# Mutations in a minibinder against a 5'(3')-deoxyribonucleotidase

The target is a 5'(3')-deoxyribonucleotidase from Bacteroidota.

Target sequence: MATTKKSIAIDMDGVIADVETHLLEKYELRSGISLTKQQIIGRNDDTLFPENLLVEFLNEPHFFRTVPVMDGAVEALRKLSQNFEIYIVSAATEFPLSFGEKLAWLNEHFSFVTWHNIVFCGKKSIIKTDYMVDDMCKNLDHCLGKRLLFTAFHNHDVKHHQRFDDWDSILEFFESEVIA

Starting binder sequence: SLRAELEELFARLEAADDEERVPVGAELDVKAGAASEEYPEMRAEIRDRLAAILERRPENRLARILYRMLL

Predicted starting complex, target first:
């Protein structure tokens, strides 16, 4: 009988791909205005940037290909993969032209995650993993396993999920979950 | 030509003060993006040019942002 590792579904955008920083830098390049992550707390898609710039940036070629890696994410996923089955789950089917960029990005930065463990989907409620790390309540609310909320500008008011500000704190959580 | 146009913008990006850099950076973002999409070999050329700017002017934040975005 094979031993089965517990599984973790890990969101891409905002969790391992630092889209917030990327968007703020893109905005600075276009407008000359330097916004900090603190300054955008409480904004949403409609209020993040003026004049539909968010939509424009998300549709630009190479936007997803060039997103910086979230601080600590590569080392964290490498360590977690020793004791857990890691799945990268991205709700990306609304933007199918991003698939190639996201795959190339994952192959560059997370080469230890094979194609078997990459999921592009529209709805994450069908994902049945033991743990889920995500920045969106709509994804976490449907998870039957343990739910880890990654801090983002749009979720600072969320109170009903266990919150994690960085990958160091997530690793600390999972160290206590490992069966010694 | 496209290369001559980009080189003029890179020279301005390197020489400009902070206020003048913003319009140049925005124009470079659009044009360098388009050039690297249509002519993939130019992506490496553009990135090398930005790296040279950053060696001489490491404080040029817009060049640093552009450099990272043109992997």
């Amino acid at each position: 009988m094979a031993t089965t590792k517990k599984s973790i579904a890990i969101d891409m955008d905002g969790v391992i791909a630092d889209v917030e920083t990327h968007l703020l830098e893109k905005y600075e390049l276009r407008s000359g205005i330097s916004l900090t992550k603190q300054q955008i707390i409480g904004r949403n898609d409609d209020t993040l940037f003026p004049e539909n710039l968010l939509v424009e940036f998300l549709n630009e070629p190479h936007f997803f290909r060039t997103v910086p890696v979230m601080d600590g994410a590569v080392e964290a996923l490498r360590k977690l993969s020793q004791n857990f089955e890691i799945y990268i789950v991205s709700a990306a089917t609304e933007f199918p032209l991003s698939f190639g960029e996201k795959l190339a990005w994952l192959n560059e930065h997370f080469s230890f995650v094979t194609w078997h463990n990459i999921v592009f989907c529209g709805k994450k409620s069908i994902i049945k993993t033991d743990y889920m790390v995500d920045d969106m309540c709509k994804n976490l609310d449907h998870c039957l396993g343990k739910r880890l909320l990654f801090t983002a500008f749009h979720n600072h008011d969320v109170k009903h999920h266990q919150r994690f500000d960085d990958w160091d704190s997530i690793l600390e959580f999972f160290e206590s979950e490992v069966i010694a | 030509s496209l290369r001559a146009e980009l080189e003029e913008l890179f020279a301005r990006l390197e020489a400009a003060d902070d206020e003048e850099r913003v319009p140049v950076g925005a124009e470079l973002d659009v044009k360098a993006g388009a050039a690297s999409e249509e002519y993939p070999e130019m992506r490496a050329e553009i990135r090398d040019r930005l790296a040279a700017i950053l060696e001489r002017r490491p404080e040029n934040r817009l060049a640093r942002i552009l450099y990272r975005m043109l992997l």

Every structure and every effect on binding described here is a computational prediction, and none is measured.

1. Engineered into the starting design, our first reference, the I65E mutation loosens predicted binding. It replaces a hydrophobic side chain on binder helix 4 with an acidic one. Neither design is placed reliably on the target, so contacts cannot explain the loss, and Ile65 stays.

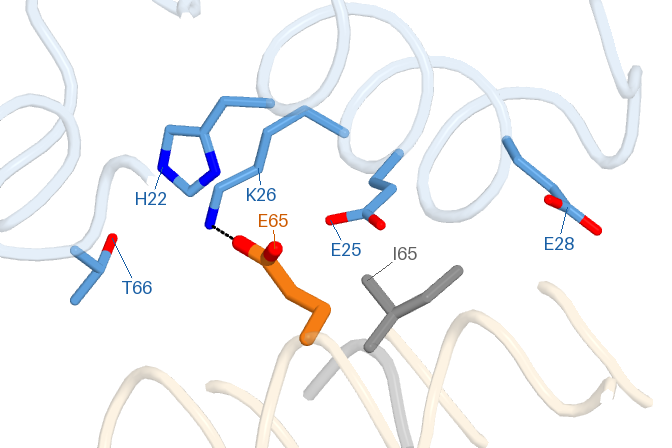
The I65E site with target His22, Glu25, Lys26, Glu28 and Thr66; close-ups show the old side chain in gray, the new in orange and target residues in blue. The close-ups each come from a single predicted structure, whose polar contacts are dashed; the text goes by what most predictions agree on, which may be fewer bonds.

2. If L66R and R68A are made together, the binder is expected to bind worse. The pair moves a positive charge along helix 4 and removes a leucine. With no dependable structure and no separate tests, neither mutation can be singled out, and both are dropped.

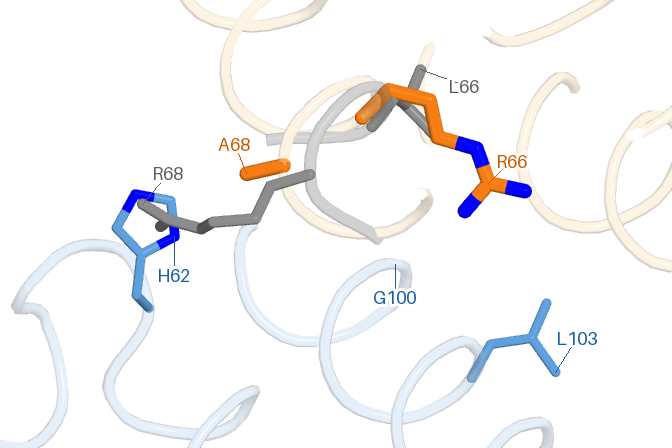
L66R and R68A with target His62, Gly100 and Leu103, the old binder laid onto the new pose.

3. The R68H candidate seems, by prediction, to bind about as strongly as the reference. Histidine is shorter than arginine and usually uncharged, but this helix 4 exchange leaves the binder's placement uncertain. The reference keeps Arg68.

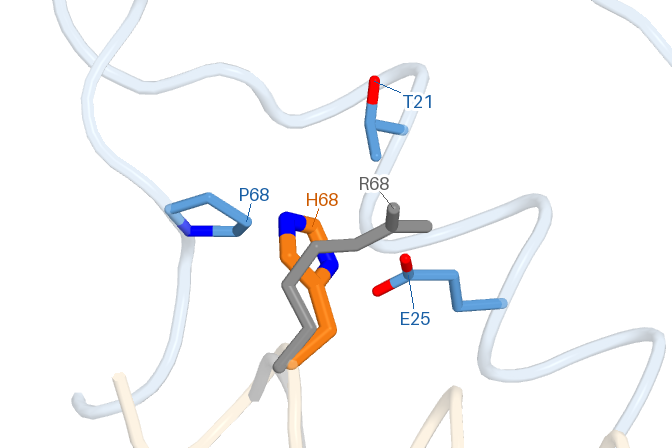
R68H with target Thr21, Glu25 and Pro68, the old binder laid onto the new pose.

4. What is modeled in this case is V30R, and it appears to leave binding essentially unaffected. A long, charged side chain replaces a small hydrophobic one on helix 2, and still no clear binding mode emerges. Val30 is retained.

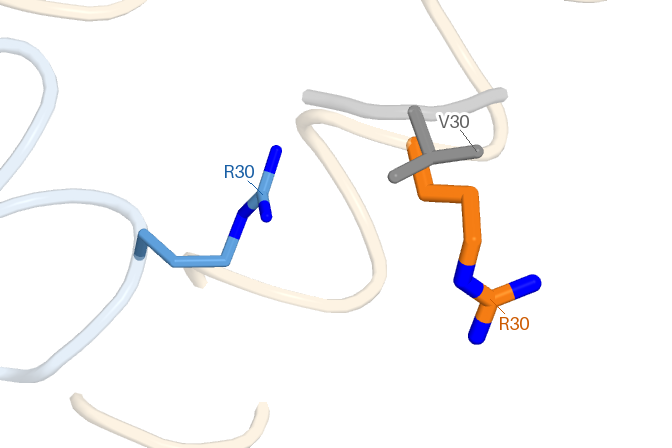
V30R with target Arg30.

5. R43T against the reference is a tie in predicted binding. Helix 3 trades a positive charge for a short polar group, with no trustworthy contacts to compare. The starting design remains the reference.

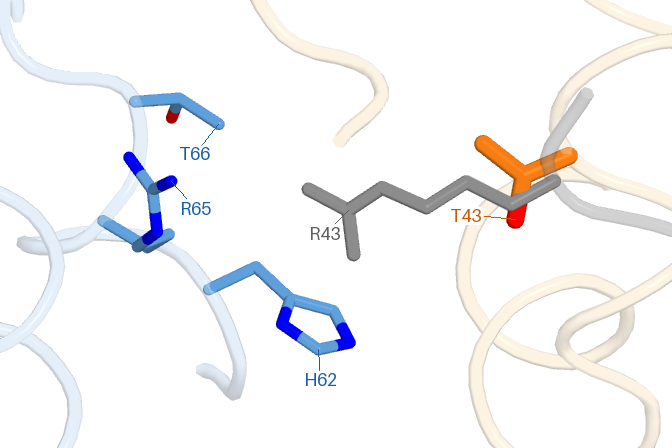
R43T with target His62, Arg65 and Thr66.

6. Introduced into the reference, E37Y tightens predicted binding. The binder now takes a well-defined position, with Tyr37 on helix 2 resting against target Arg65 and Thr66. The aromatic ring plausibly offers more packing surface than glutamate, and removing the negative charge may also help. This candidate becomes the reference.

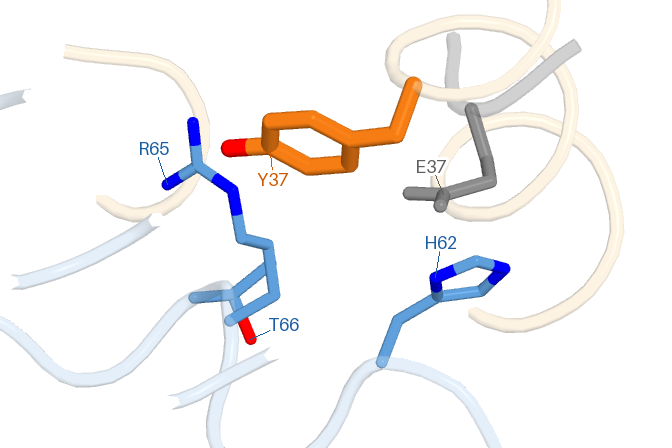
E37Y with target His62, Arg65 and Thr66, the old binder laid onto the new pose.

7. If G25W and D29H are made, the binder is predicted to bind far worse. On the reference's helix 2, Gly25 grazes target Leu29, while Asp29 lies against target Leu29 and Lys26 and forms a salt bridge with the lysine. The candidate has no reliable placement. Crowding by tryptophan, loss of the bridge or both could be responsible, and neither mutation is kept.

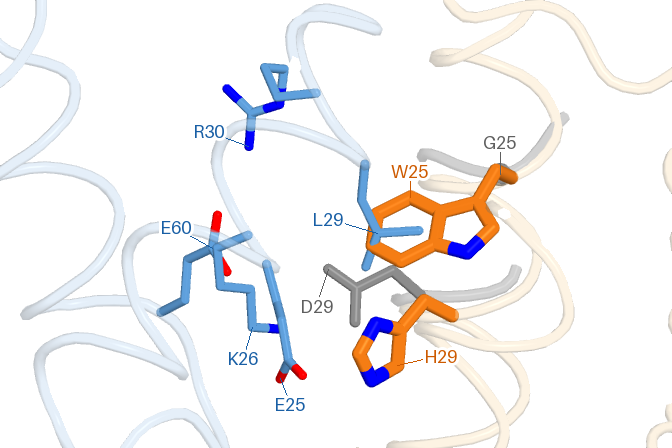
G25W and D29H with target Glu25, Lys26, Leu29, Arg30 and Glu60, the candidate laid onto the earlier design's pose.

8. The candidate carrying V22L and M69Y seems to bind less strongly than the reference in the prediction. Beforehand, Val22 on helix 2 meets target Ser31, and Met69 on helix 4 lies across target His22, Lys26 and Leu29. Afterward, the arrangement is uncertain. Both replacements are bulkier and may fit poorly, though their effects cannot be separated. The pair is set aside.

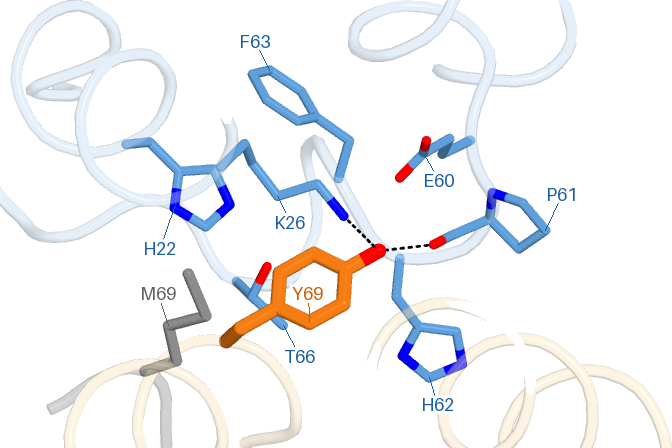
M69Y with surrounding target residues, including His22, Lys26, Phe63 and Thr66.

9. Here the modeled mutation is S36L, and it appears to enhance binding. Ser36 on helix 2 has no consistent partner, whereas Leu36 packs against target His62. The larger nonpolar side chain probably reaches a ring surface that serine cannot cover. Although binder Tyr37 loses its contact with target Arg65, the candidate becomes the reference, carrying S36L and E37Y.

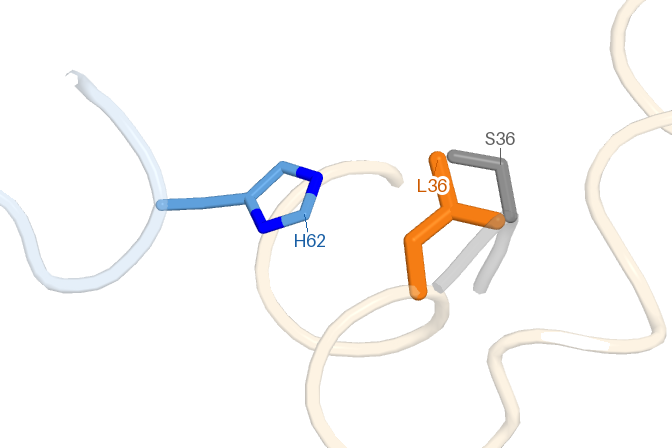
S36L with target His62.

10. For A26D against the reference, the predicted advantage lies heavily with the reference. Ala26 on helix 2 only brushes target Leu29, and with aspartate there the binder has no settled position. A likely reason is the cost of stripping water from a carboxylate beside a hydrophobic side chain. Ala26 stays.

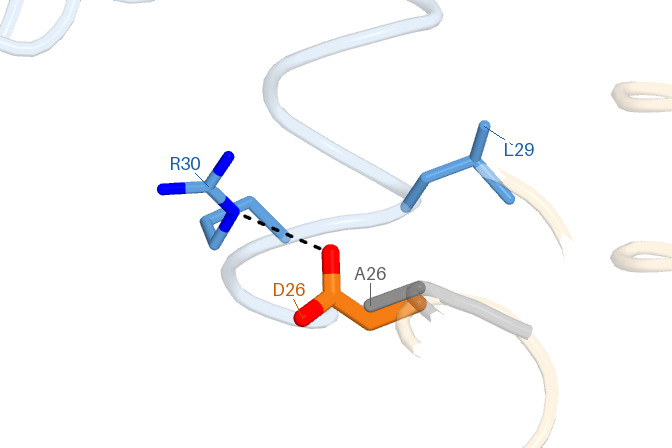
A26D with target Leu29 and Arg30.

11. Engineered into the reference, the reversion Y37E greatly loosens predicted binding. Binder Tyr37 sits against target Glu101 in this reference, while Glu37 contacts target Pro61 instead. The salt bridge from binder Arg43 to target Glu108 also disappears. Losing the ring and bringing a negative charge toward an acidic residue may together disturb this end of the interface. Tyr37 is retained.

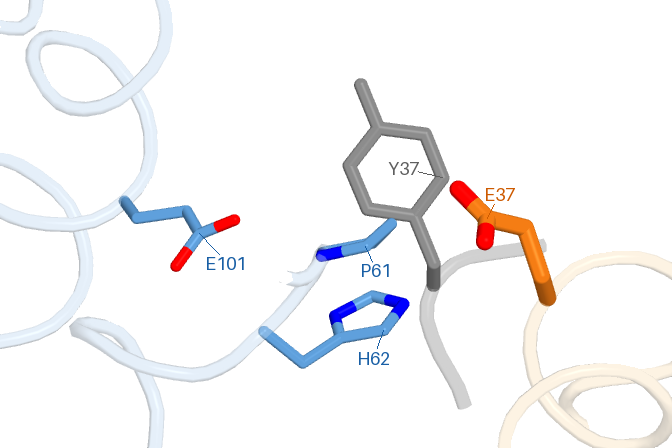
Y37E with target Pro61, His62 and Glu101.

12. If D29Y and Y37Q are combined, the binder is expected to bind much worse. Helix 2 gives up both the carboxylate that pairs with target Lys26 and the ring that meets target Glu101, and its placement becomes unclear. Either loss could account for the result. The reference is unchanged.

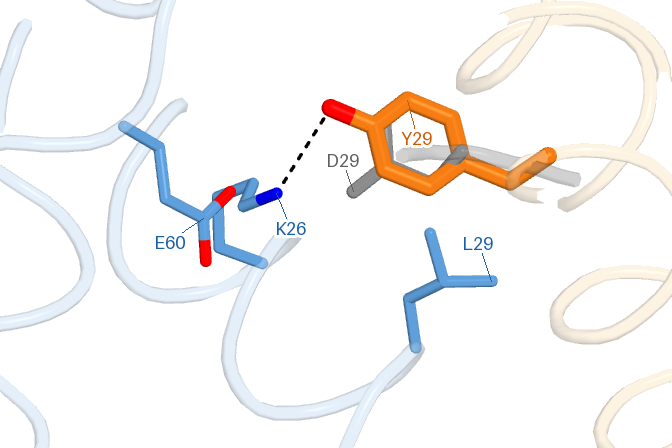
D29Y with target Lys26, Leu29 and Glu60.

13. As modeled, the G25I candidate seems to bind far less strongly than the reference. Binder Gly25 makes only glancing contact with target Leu29, which might suggest room for a hydrophobic side chain. Yet isoleucine yields no dependable complex, so the helices may approach too closely to admit it. Gly25 stays.

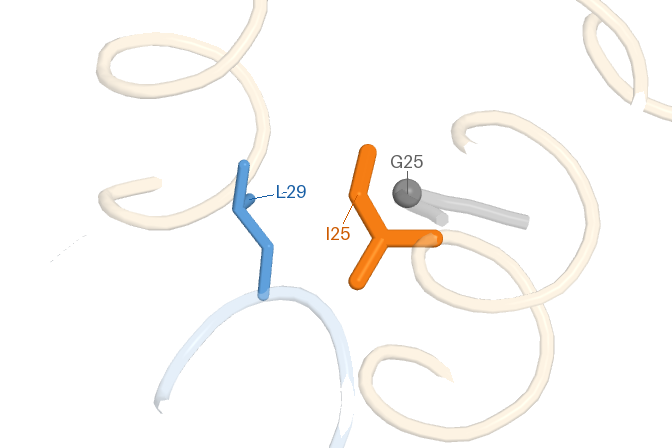
G25I with target Leu29.

14. What is modeled next is G25L, and it appears to impair binding severely. Leucine branches farther from the backbone than isoleucine, but the light contact with target Leu29 again gives way to an uncertain placement. Bulk therefore seems a likelier problem than branching, and the reference keeps glycine.

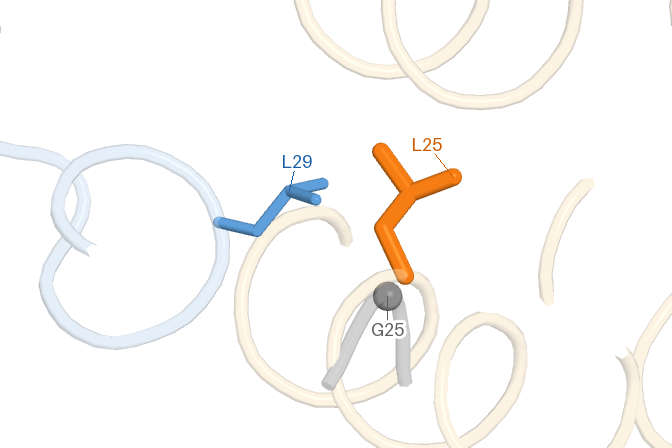
G25L with target Leu29.

15. For L62P with M69Q against the reference, a large predicted advantage goes to the candidate. Both positions are on helix 4. Met69 lies against target His22, Lys26 and Leu29, while Gln69 keeps the His22 contact and adds a hydrogen bond to target Glu25. Leu62 rests on target Glu28 and Leu29, while Pro62 merely skims Leu29, and neighboring binder Arg61 now packs against target Glu28. The amide may suit its polar surroundings, and proline, often tolerated near the start of a helix, may help position Arg61. Neither mutation is tested alone, so the gain belongs to the pair, which enters the reference.

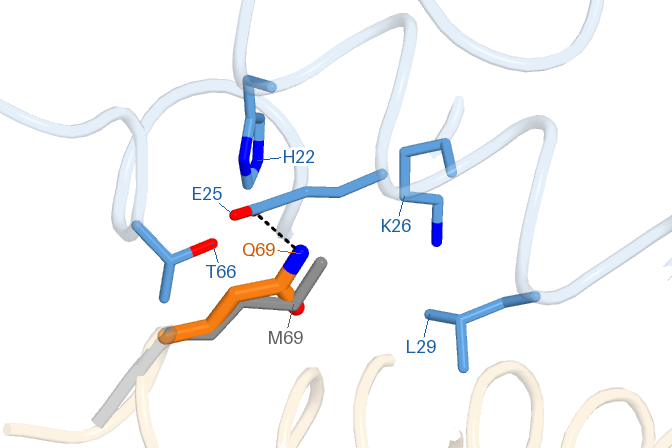
M69Q with target His22, Glu25, Lys26, Leu29 and Thr66.

16. Introduced into this reference, D29M sharply loosens predicted binding. Binder Asp29 touches target Leu29 and pairs with target Lys26, but also lies near the like charge of target Glu60. Methionine removes both the attraction and the repulsion, and no reliable complex results. The salt bridge thus appears to outweigh the unfavorable neighbor, and Asp29 stays.

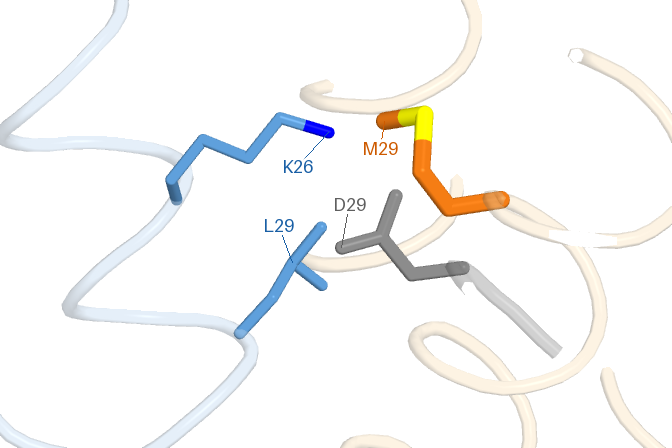
D29M with target Lys26 and Leu29.

The best design overall is candidate 15, which carries S36L, E37Y, L62P and M69Q. It is predicted to bind far better than the starting design, through a confidently modeled interface.

Final binder sequence: SLRAELEELFARLEAADDEERVPVGAELDVKAGAALYEYPEMRAEIRDRLAAILERRPENRPARILYRQLL

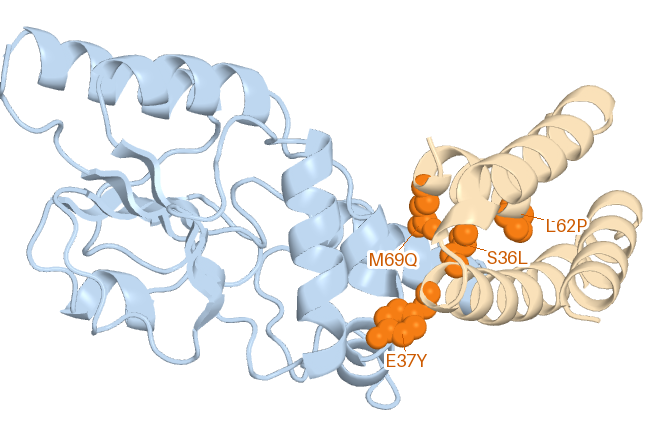
The whole final complex, with the target in pale blue, the binder in pale orange and side chains that differ from the start as orange spheres.

The predictions favor a binder that surrounds target Leu29 with close packing and pairs polar groups with the charges nearby. On binder helix 4, hydrophobic Ile65 and Leu66 cover that leucine. Arg61 and Arg68 form salt bridges with target Glu28 and Glu25, respectively. Gln69, favored in combination with Pro62, supplies a hydrogen bond to target Glu25.

On helix 2, the predictions favor small residues at positions 25 and 26, and an acidic Asp29 facing target Lys26. They also favor nonpolar Leu36 against target His62 and aromatic Tyr37 against target Pro61 and Glu101. At the edges of the interface, binder Val22 meets target Ser31 and Gly32, and Arg43 on helix 3 pairs with target Glu108 despite lying near target Arg65. The value of binder Arg43 and Arg68 is less certain, since replacing either one alone makes little difference in the starting design.

The changes to avoid, according to the predictions, are bulk at binder position 25, negative charge at 26, 37 or 65, and loss of the carboxylate at 29. A residue that scarcely contacts this target does not necessarily have room to grow.